# Designing a nanobody against a Glutamicibacter SRPBCC family protein

A surface that mixes nonpolar side chains, arginines and exposed backbone poses a chemical problem: a binder must cover the greasy parts while offering partners to the polar groups it takes away from water. Here a nanobody meets such a site, made of strands, helices and loops, on an SRPBCC family protein from Glutamicibacter. All structures and binding outcomes are computed with a model, and none is measured.

Target sequence: MVDVSTSIVIDRPLSMVAGYTMNPLNAPAWYRNIRSVRRLDQNDFGVGSRTAFEARFLGRDLSYTYEVTSMLEDEELVMATAQSPFPMRTTYRFEAMGPTATRVQSAQ

Starting nanobody: QVQLVETGGGLVQPGGSLRLSCTASGFDLIFRSVTWYRQAPGKQRELVAVIQAIFGNTNYTDSVRGRFTISRDNTKNMVYLQMNSLKPEDTAVYYCNVNNSSSWGQGTQVTVSS

Predicted structure:
């Protein structure tokens, strides 16, 4: 059984780390291969929100839509494909390790 | 304001080593994917190494894989490029930049010469 699960402790406060990580509009700054990101909803970001991604992978364009399936402020974000050439799911979890340190976990 | 500065270049013999530094002010490098590029005279700027935001996953162009190591010190807000087993073909001006930036620093010259 193989899951890709990664964890790191960041010497920054929980709300800063979670606020940055859970905002999909930051993805182009985060991932080199993501060219653009666009919210498909006009209201507050939450469960059911959809975001369109355009990325480049192995020299080809890839377009997909992620939908938020779970969201707990400063704790968890889960997104899964709503429209994509193949199914994908991303989970982020956050835990304070003190007032100025945060553990971030991701699973795919 | 927001600036990236490259340092650590120099003249070195083939087989030697150098460590380049990318220093940021005005923003936090842990929240940005950072890429080292290089440009040799008469050539286009090419990607050398990437370190991703947050988790720090790395990737390298084939010609440097196994010889160069990109790393990050989040306390000092710095990204490094450790260059080992240098070859004359590594001679270039080296630049660091973050995703979605069209602003370039002055770079740092690396010259590998016997």
């Amino acid at each position: 059984m193989v899951d890709v699960s990664t964890s790191i402790v960041i010497d920054r406060p929980l709300s800063m780390v979670a606020g940055y990580t859970m905002n999909p509009l930051n993805a182009p700054a985060w991932y080199r291969n993501i060219r653009s990101v666009r919210r498909l909803d006009q209201n507050d970001f939450g469960v059911g929100s959809r975001t369109a991604f355009e990325a480049r992978f192995l020299g080809r364009d890839l377009s997909y839509t992620y939908e938020v399936t779970s969201m707990l402020e400063d704790e968890e974000l889960v997104m899964a494909t709503a429209q994509s050439p193949f199914p994908m799911r991303t989970t982020y979890r956050f835990e304070a390790m003190g007032p100025t340190a945060t553990r971030v976990q991701s699973a795919q | 304001q927001v600036q990236l500065v490259e340092t650590g270049g120099g003249l070195v013999q083939p087989g030697g080593s150098l460590r380049l530094s990318c220093t940021a002010s005005g923003f936090d490098l842990i929240f940005r994917s950072v890429t080292w590029y290089r440009q040799a005279p008469g050539k286009q700027r090419e990607l050398v190494a990437v370190i991703q935001a947050i988790f720090g996953n790395t990737n390298y162009t084939d010609s440097v894989r196994g010889r160069f190591t990109i790393s990050r010190d989040n306390t000092k807000n710095m990204v490094y490029l450790q260059m080992n087993s240098l070859k004359p073909e590594d001679t270039a001006v080296y630049y660091c930049n973050v995703n979605n930036s069209s602003s370039w620093g002055q770079g740092t010259q690396v010259t590998v010469s016997s």

Each round makes substitutions in the parent sequence, the best nanobody so far, and only a variant that ranks higher replaces it. Target residues are labelled as such; all others belong to the nanobody, whose binding loops are CDR1, CDR2 and CDR3.

1. N99K replaces a CDR3 asparagine that hydrogen-bonds to the backbone of target Pro28 and Tyr31 and rests against target Ala29 and Arg32. The variant ranks lower. The model cannot place it reliably; in this sequence, the longer lysine may fail to reproduce the amide's bonds.

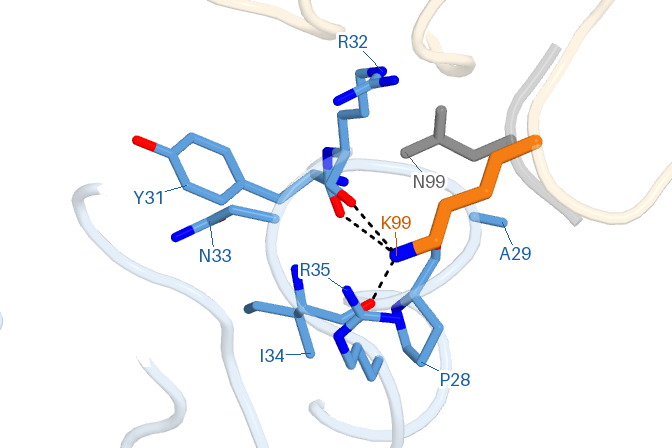
N99K is shown near target Pro28, Ala29, Tyr31 and Arg32, with the old side chain gray, the new one orange and target residues blue. Each close-up shows one of several predicted models, with close polar atoms joined by dashes; the description keeps to bonds found in a majority of the models.

2. A53L enlarges a CDR2 alanine that touches target Trp30. The result is a poorer predicted binder. No dependable complex emerges, perhaps because leucine needs more room than the tryptophan leaves.

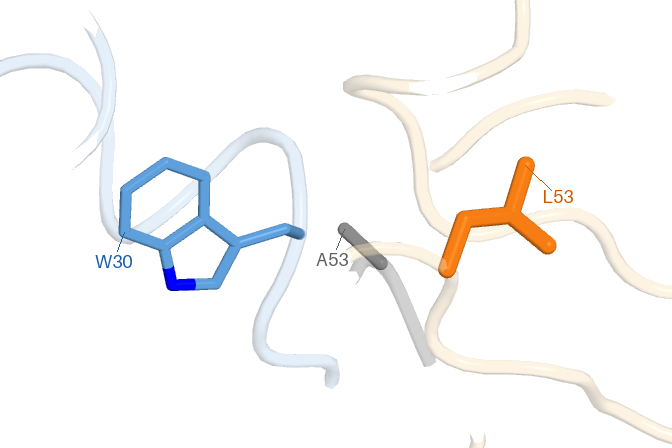
A53L is shown beside target Trp30.

3. S33I changes a CDR1 serine that contacts target Trp30 and shares a backbone hydrogen bond with target Ala29. It scores above the parent sequence and is carried forward. Ile33 lies against target Ala29, whose backbone now bonds to Ala53 instead. Gln52 reaches target Arg32 as Leu47 leaves it, and positions 33 and 53 lose contact with target Trp30. The added nonpolar bulk seems to seat the loops more favorably.

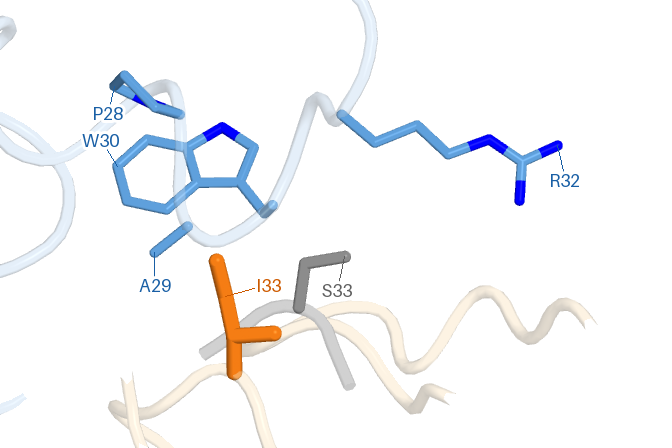
S33I is shown with target Pro28, Ala29, Trp30 and Arg32.

4. F31Y and I54V alter two nonpolar contacts. Phe31 in CDR1 covers target helix residues Met16, Val17 and Tyr20, with a backbone hydrogen bond to the last, while Ile54 in CDR2 meets target Ile10, Tyr20 and Trp30. The pair ranks far lower. Its placement is uncertain, and either burying a hydroxyl or shortening the isoleucine could be responsible.

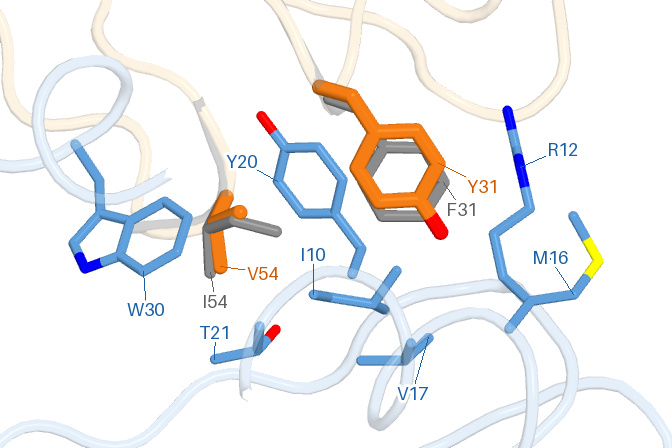
F31Y and I54V are shown among target Ile10, Met16, Val17, Tyr20 and Trp30.

5. F31L removes the aromatic ring from that same target helix, and T58W enlarges a CDR2 residue with no lasting target contact. This variant is far inferior by the score. The model finds no convincing arrangement. Leucine may cover the helix less well, but its effect cannot be separated from the tryptophan's.

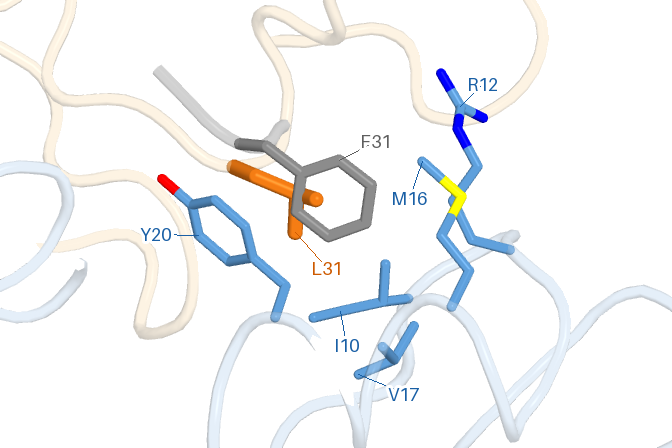
F31L is shown against target Met16, Val17 and Tyr20.

6. D28P replaces the CDR1 aspartate that forms a salt bridge with target Arg12, while N59Q lengthens a CDR2 residue that grazes target Arg32. Together they score far below the parent sequence. No reliable structure results. Proline removes the charge and restricts the backbone, a plausible cause, though Gln59 may contribute.

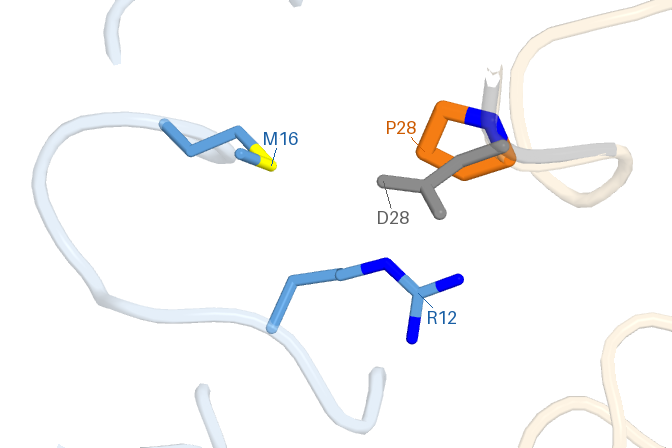
D28P is shown near target Arg12 and Met16.

7. N57M puts a flexible nonpolar chain in place of a CDR2 asparagine that only brushes target Trp30. The design ranks lower. Its position on the target is unresolved, and so slight an original contact does not explain the loss.

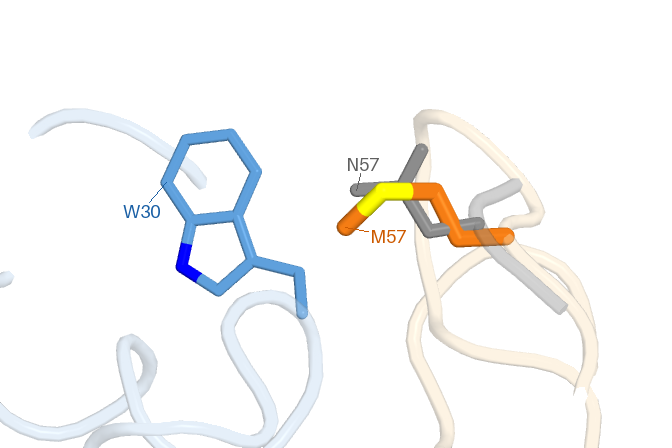
N57M is shown beside target Trp30.

8. D28I removes the carboxylate paired with target Arg12, and I33V trims the side chain resting on target Ala29. Predicted binding is much poorer. There is no trustworthy complex to inspect, but lost charge pairing and reduced packing could both matter.

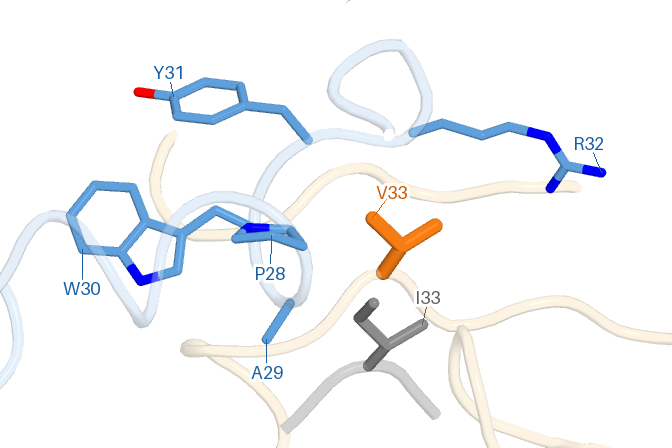
I33V is shown with target residues Pro28 through Arg32.

9. I30V shortens a CDR1 contact with target strand residue Ile10, and I33N makes the neighbor of target Ala29 polar. The combination is inferior by the score. Val30 still reaches target Ile10, while Asn33 bonds to the backbone of target Ala29 and touches target Trp30. Ala53 gives up its backbone bond, much as in the starting arrangement. The new hydrogen bonds may not repay the cost of taking an amide out of water.

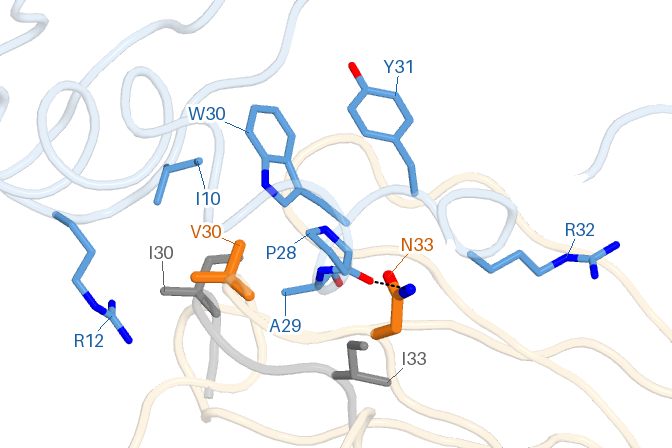
I33N and I30V are shown with target Ile10, Ala29 and Trp30.

10. D28W, made alone, exchanges the acidic partner of target Arg12 for a large aromatic ring. It ranks far lower. The model settles on no clear complex. Tryptophan can stack against arginine, but here that seems a poor substitute for a compact salt bridge.

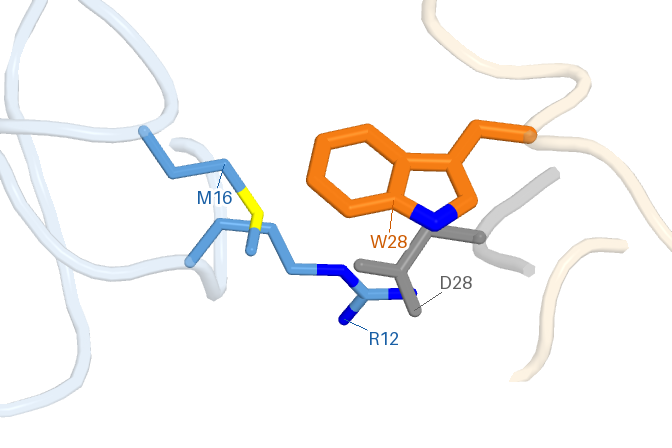
D28W is shown beside target Arg12 and Met16.

11. F31T puts a small polar residue where phenylalanine covers target Met16, Val17 and Tyr20. The variant scores far below its parent. Although its placement is doubtful, this single substitution suggests that the helix needs broad nonpolar cover.

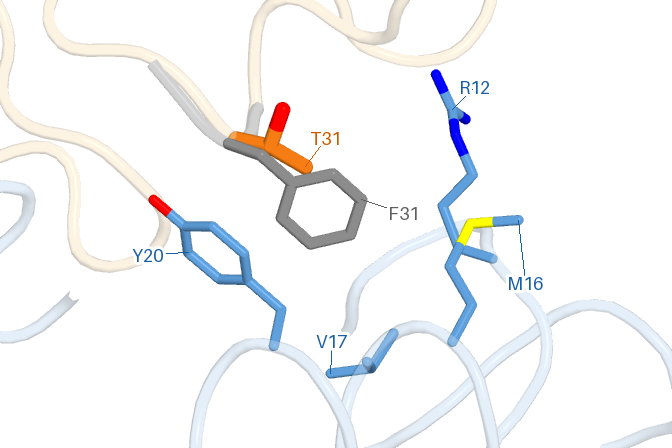
F31T, laid onto the parent's pose, is shown with target Arg12, Met16, Val17 and Tyr20.

12. I30Y enlarges the residue touching target Ile10, and N57D adds a charge at the edge of target Trp30. This gives a much poorer predicted binder. With no reliable geometry, crowding by tyrosine and an unpaired carboxylate both remain possible reasons.

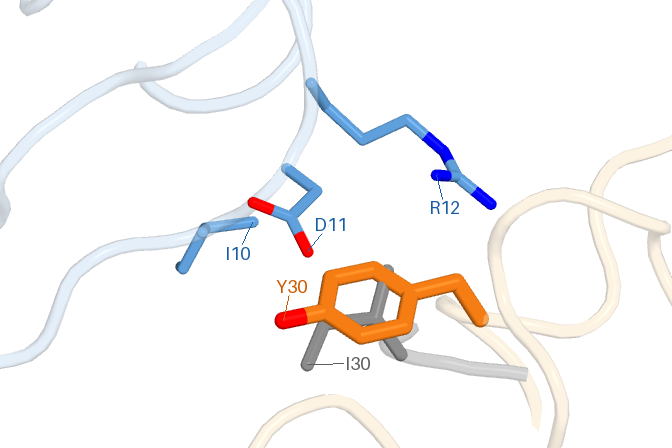
I30Y is shown near target Ile10, Asp11 and Arg12.

13. I30V, Q52E and N99K change all three loops. Ile30 touches target Ile10, Gln52 lies against target Trp30 and Arg32, and Asn99 has no persistent contact in this parent. The trio ranks higher and becomes the parent sequence. Val30 keeps its contact, Glu52 sits against target Arg32, and Lys99 hydrogen-bonds to the backbone of target Pro28, Tyr31, Arg32 and Ile34. Ile33 takes over the backbone bond to target Ala29 from Ala53. An acid near arginine and an amine among carbonyls both make chemical sense, but neither effect is isolated. Since N99K alone ranks lower in round 1, its value probably depends on its surroundings.

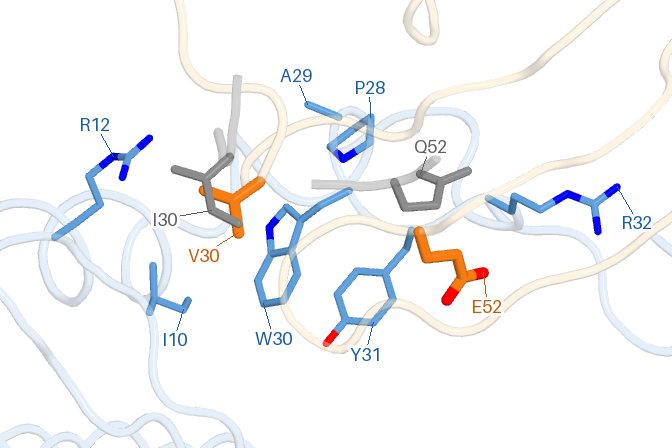
Q52E and I30V are shown with target Ile10, Trp30 and Arg32.

14. V30G deletes the side chain touching target Ile10, while E52K reverses the charge beside target Arg32. By the score, the pair is far inferior. The model cannot position it with confidence, which could reflect lost packing, a looser loop or repulsion between positive charges.

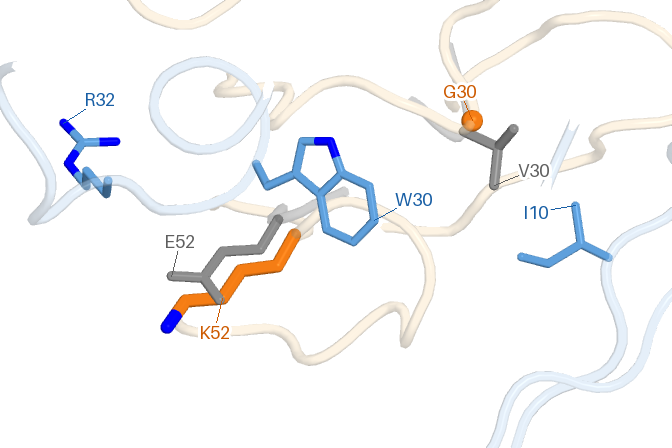
E52K and V30G are shown with target Ile10, Trp30 and Arg32.

15. D28W returns in the current parent sequence, where Asp28 still pairs with target Arg12. It scores far below that parent. Again no credible complex forms, suggesting that the preference for aspartate survives the changes elsewhere.

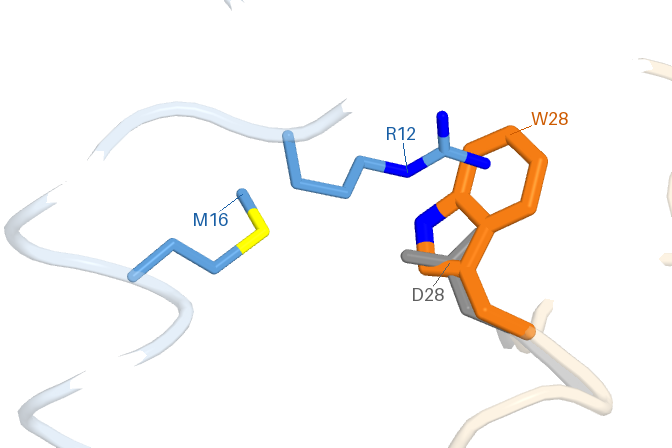
D28W is shown near target Arg12 and Met16.

16. D28E lengthens the acid facing target Arg12, and I33Y enlarges a residue that now spans target Ala29 through Arg32. The variant ranks far lower. Yet Glu28 keeps the salt bridge and Tyr33 keeps the backbone bond. Packing is lost between position 33 and target Ala29, and between Glu52 and target Arg32, but these modest changes do not readily explain so large a drop.

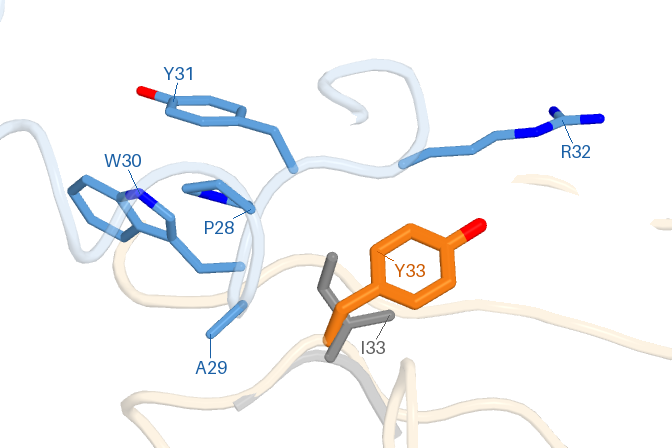
I33Y is shown with target residues Pro28 through Arg32.

17. A53G removes the methyl group from the alanine lying against target Trp30. The result is a far better predicted binder and the new parent sequence. Gly53 forms a backbone-to-backbone hydrogen bond with target Trp30, while Phe55 gains contact with target Trp30 and Gln105 and leaves target Ser7. Glycine probably lets the loop approach more closely or bend more freely, which also fits leucine's lower rank in round 2.

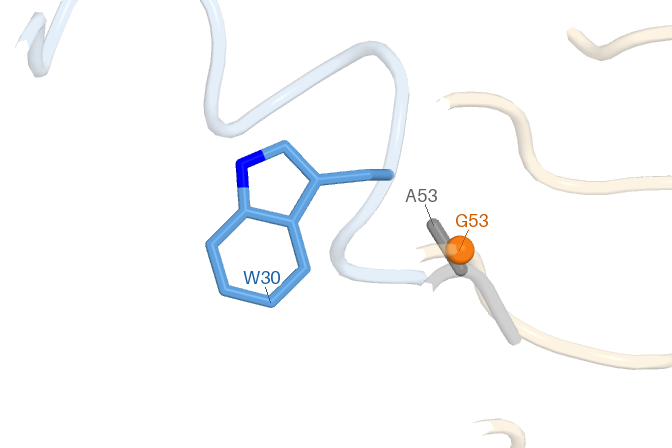
A53G is shown beside target Trp30.

18. L29V shortens a CDR1 residue without a stable target contact, and I54L moves the branch point of the side chain touching target Ile10 and Trp30. The pair is superior by the score and is kept. Leu54 adds target Thr21 to its contacts. Val29 stays off the target, but its neighbors Val30 and Phe31 now touch target Arg12. A better fit by leucine, an adjustment of CDR1, or both may account for the gain.

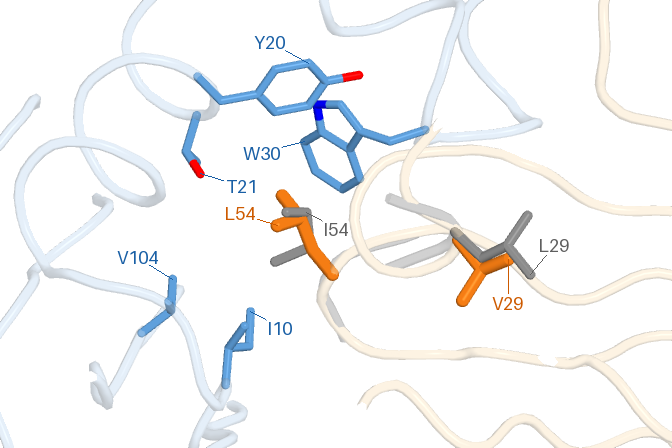
I54L and L29V are shown with target Ile10, Thr21 and Trp30.

The best design overall comes from round 18 and carries L29V, I30V, S33I, Q52E, A53G, I54L and N99K. It ranks far above the starting nanobody, and its interface is predicted with confidence.

Final nanobody: QVQLVETGGGLVQPGGSLRLSCTASGFDVVFRIVTWYRQAPGKQRELVAVIEGLFGNTNYTDSVRGRFTISRDNTKNMVYLQMNSLKPEDTAVYYCNVKNSSSWGQGTQVTVSS

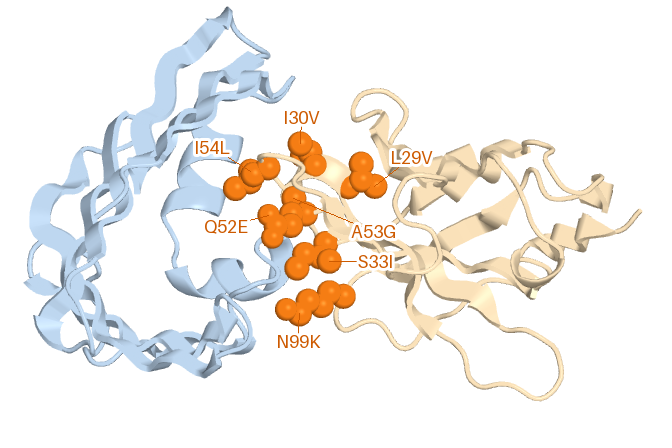
The whole final complex is shown with the target pale blue, the nanobody pale orange and the side chains that differ from the start as orange spheres.

For this target, the predictions favor a nonpolar center built from CDR1 and CDR2. Phe31 covers the target helix at Met16, Val17 and Tyr20, while medium-sized aliphatic residues, Val30 and Leu54, meet target Ile10. Phe55 lies across the target strands at Thr6, Ile8, Val104 and Ser106, although no round tests it.

Along target Ala29 and Trp30, they favor close backbone pairing, with isoleucine at nanobody position 33 and glycine at 53, the two gains traced to single substitutions. Around this center they favor complementary polar groups: Asp28 for target Arg12 and, on the evidence of a combined change, Glu52 near target Arg32 and Lys99 at the backbone of target Pro28.

The predictions argue most directly against bulk at position 53, a small polar residue at 31, tryptophan at 28 and methionine at 57. Every variant that replaces Asp28 or Phe31 ranks far lower, though most carry a second substitution. Glycine or tyrosine at 30, tyrosine at 33 and a positive charge at 52 are also best avoided, with the caution that each appears only in combination.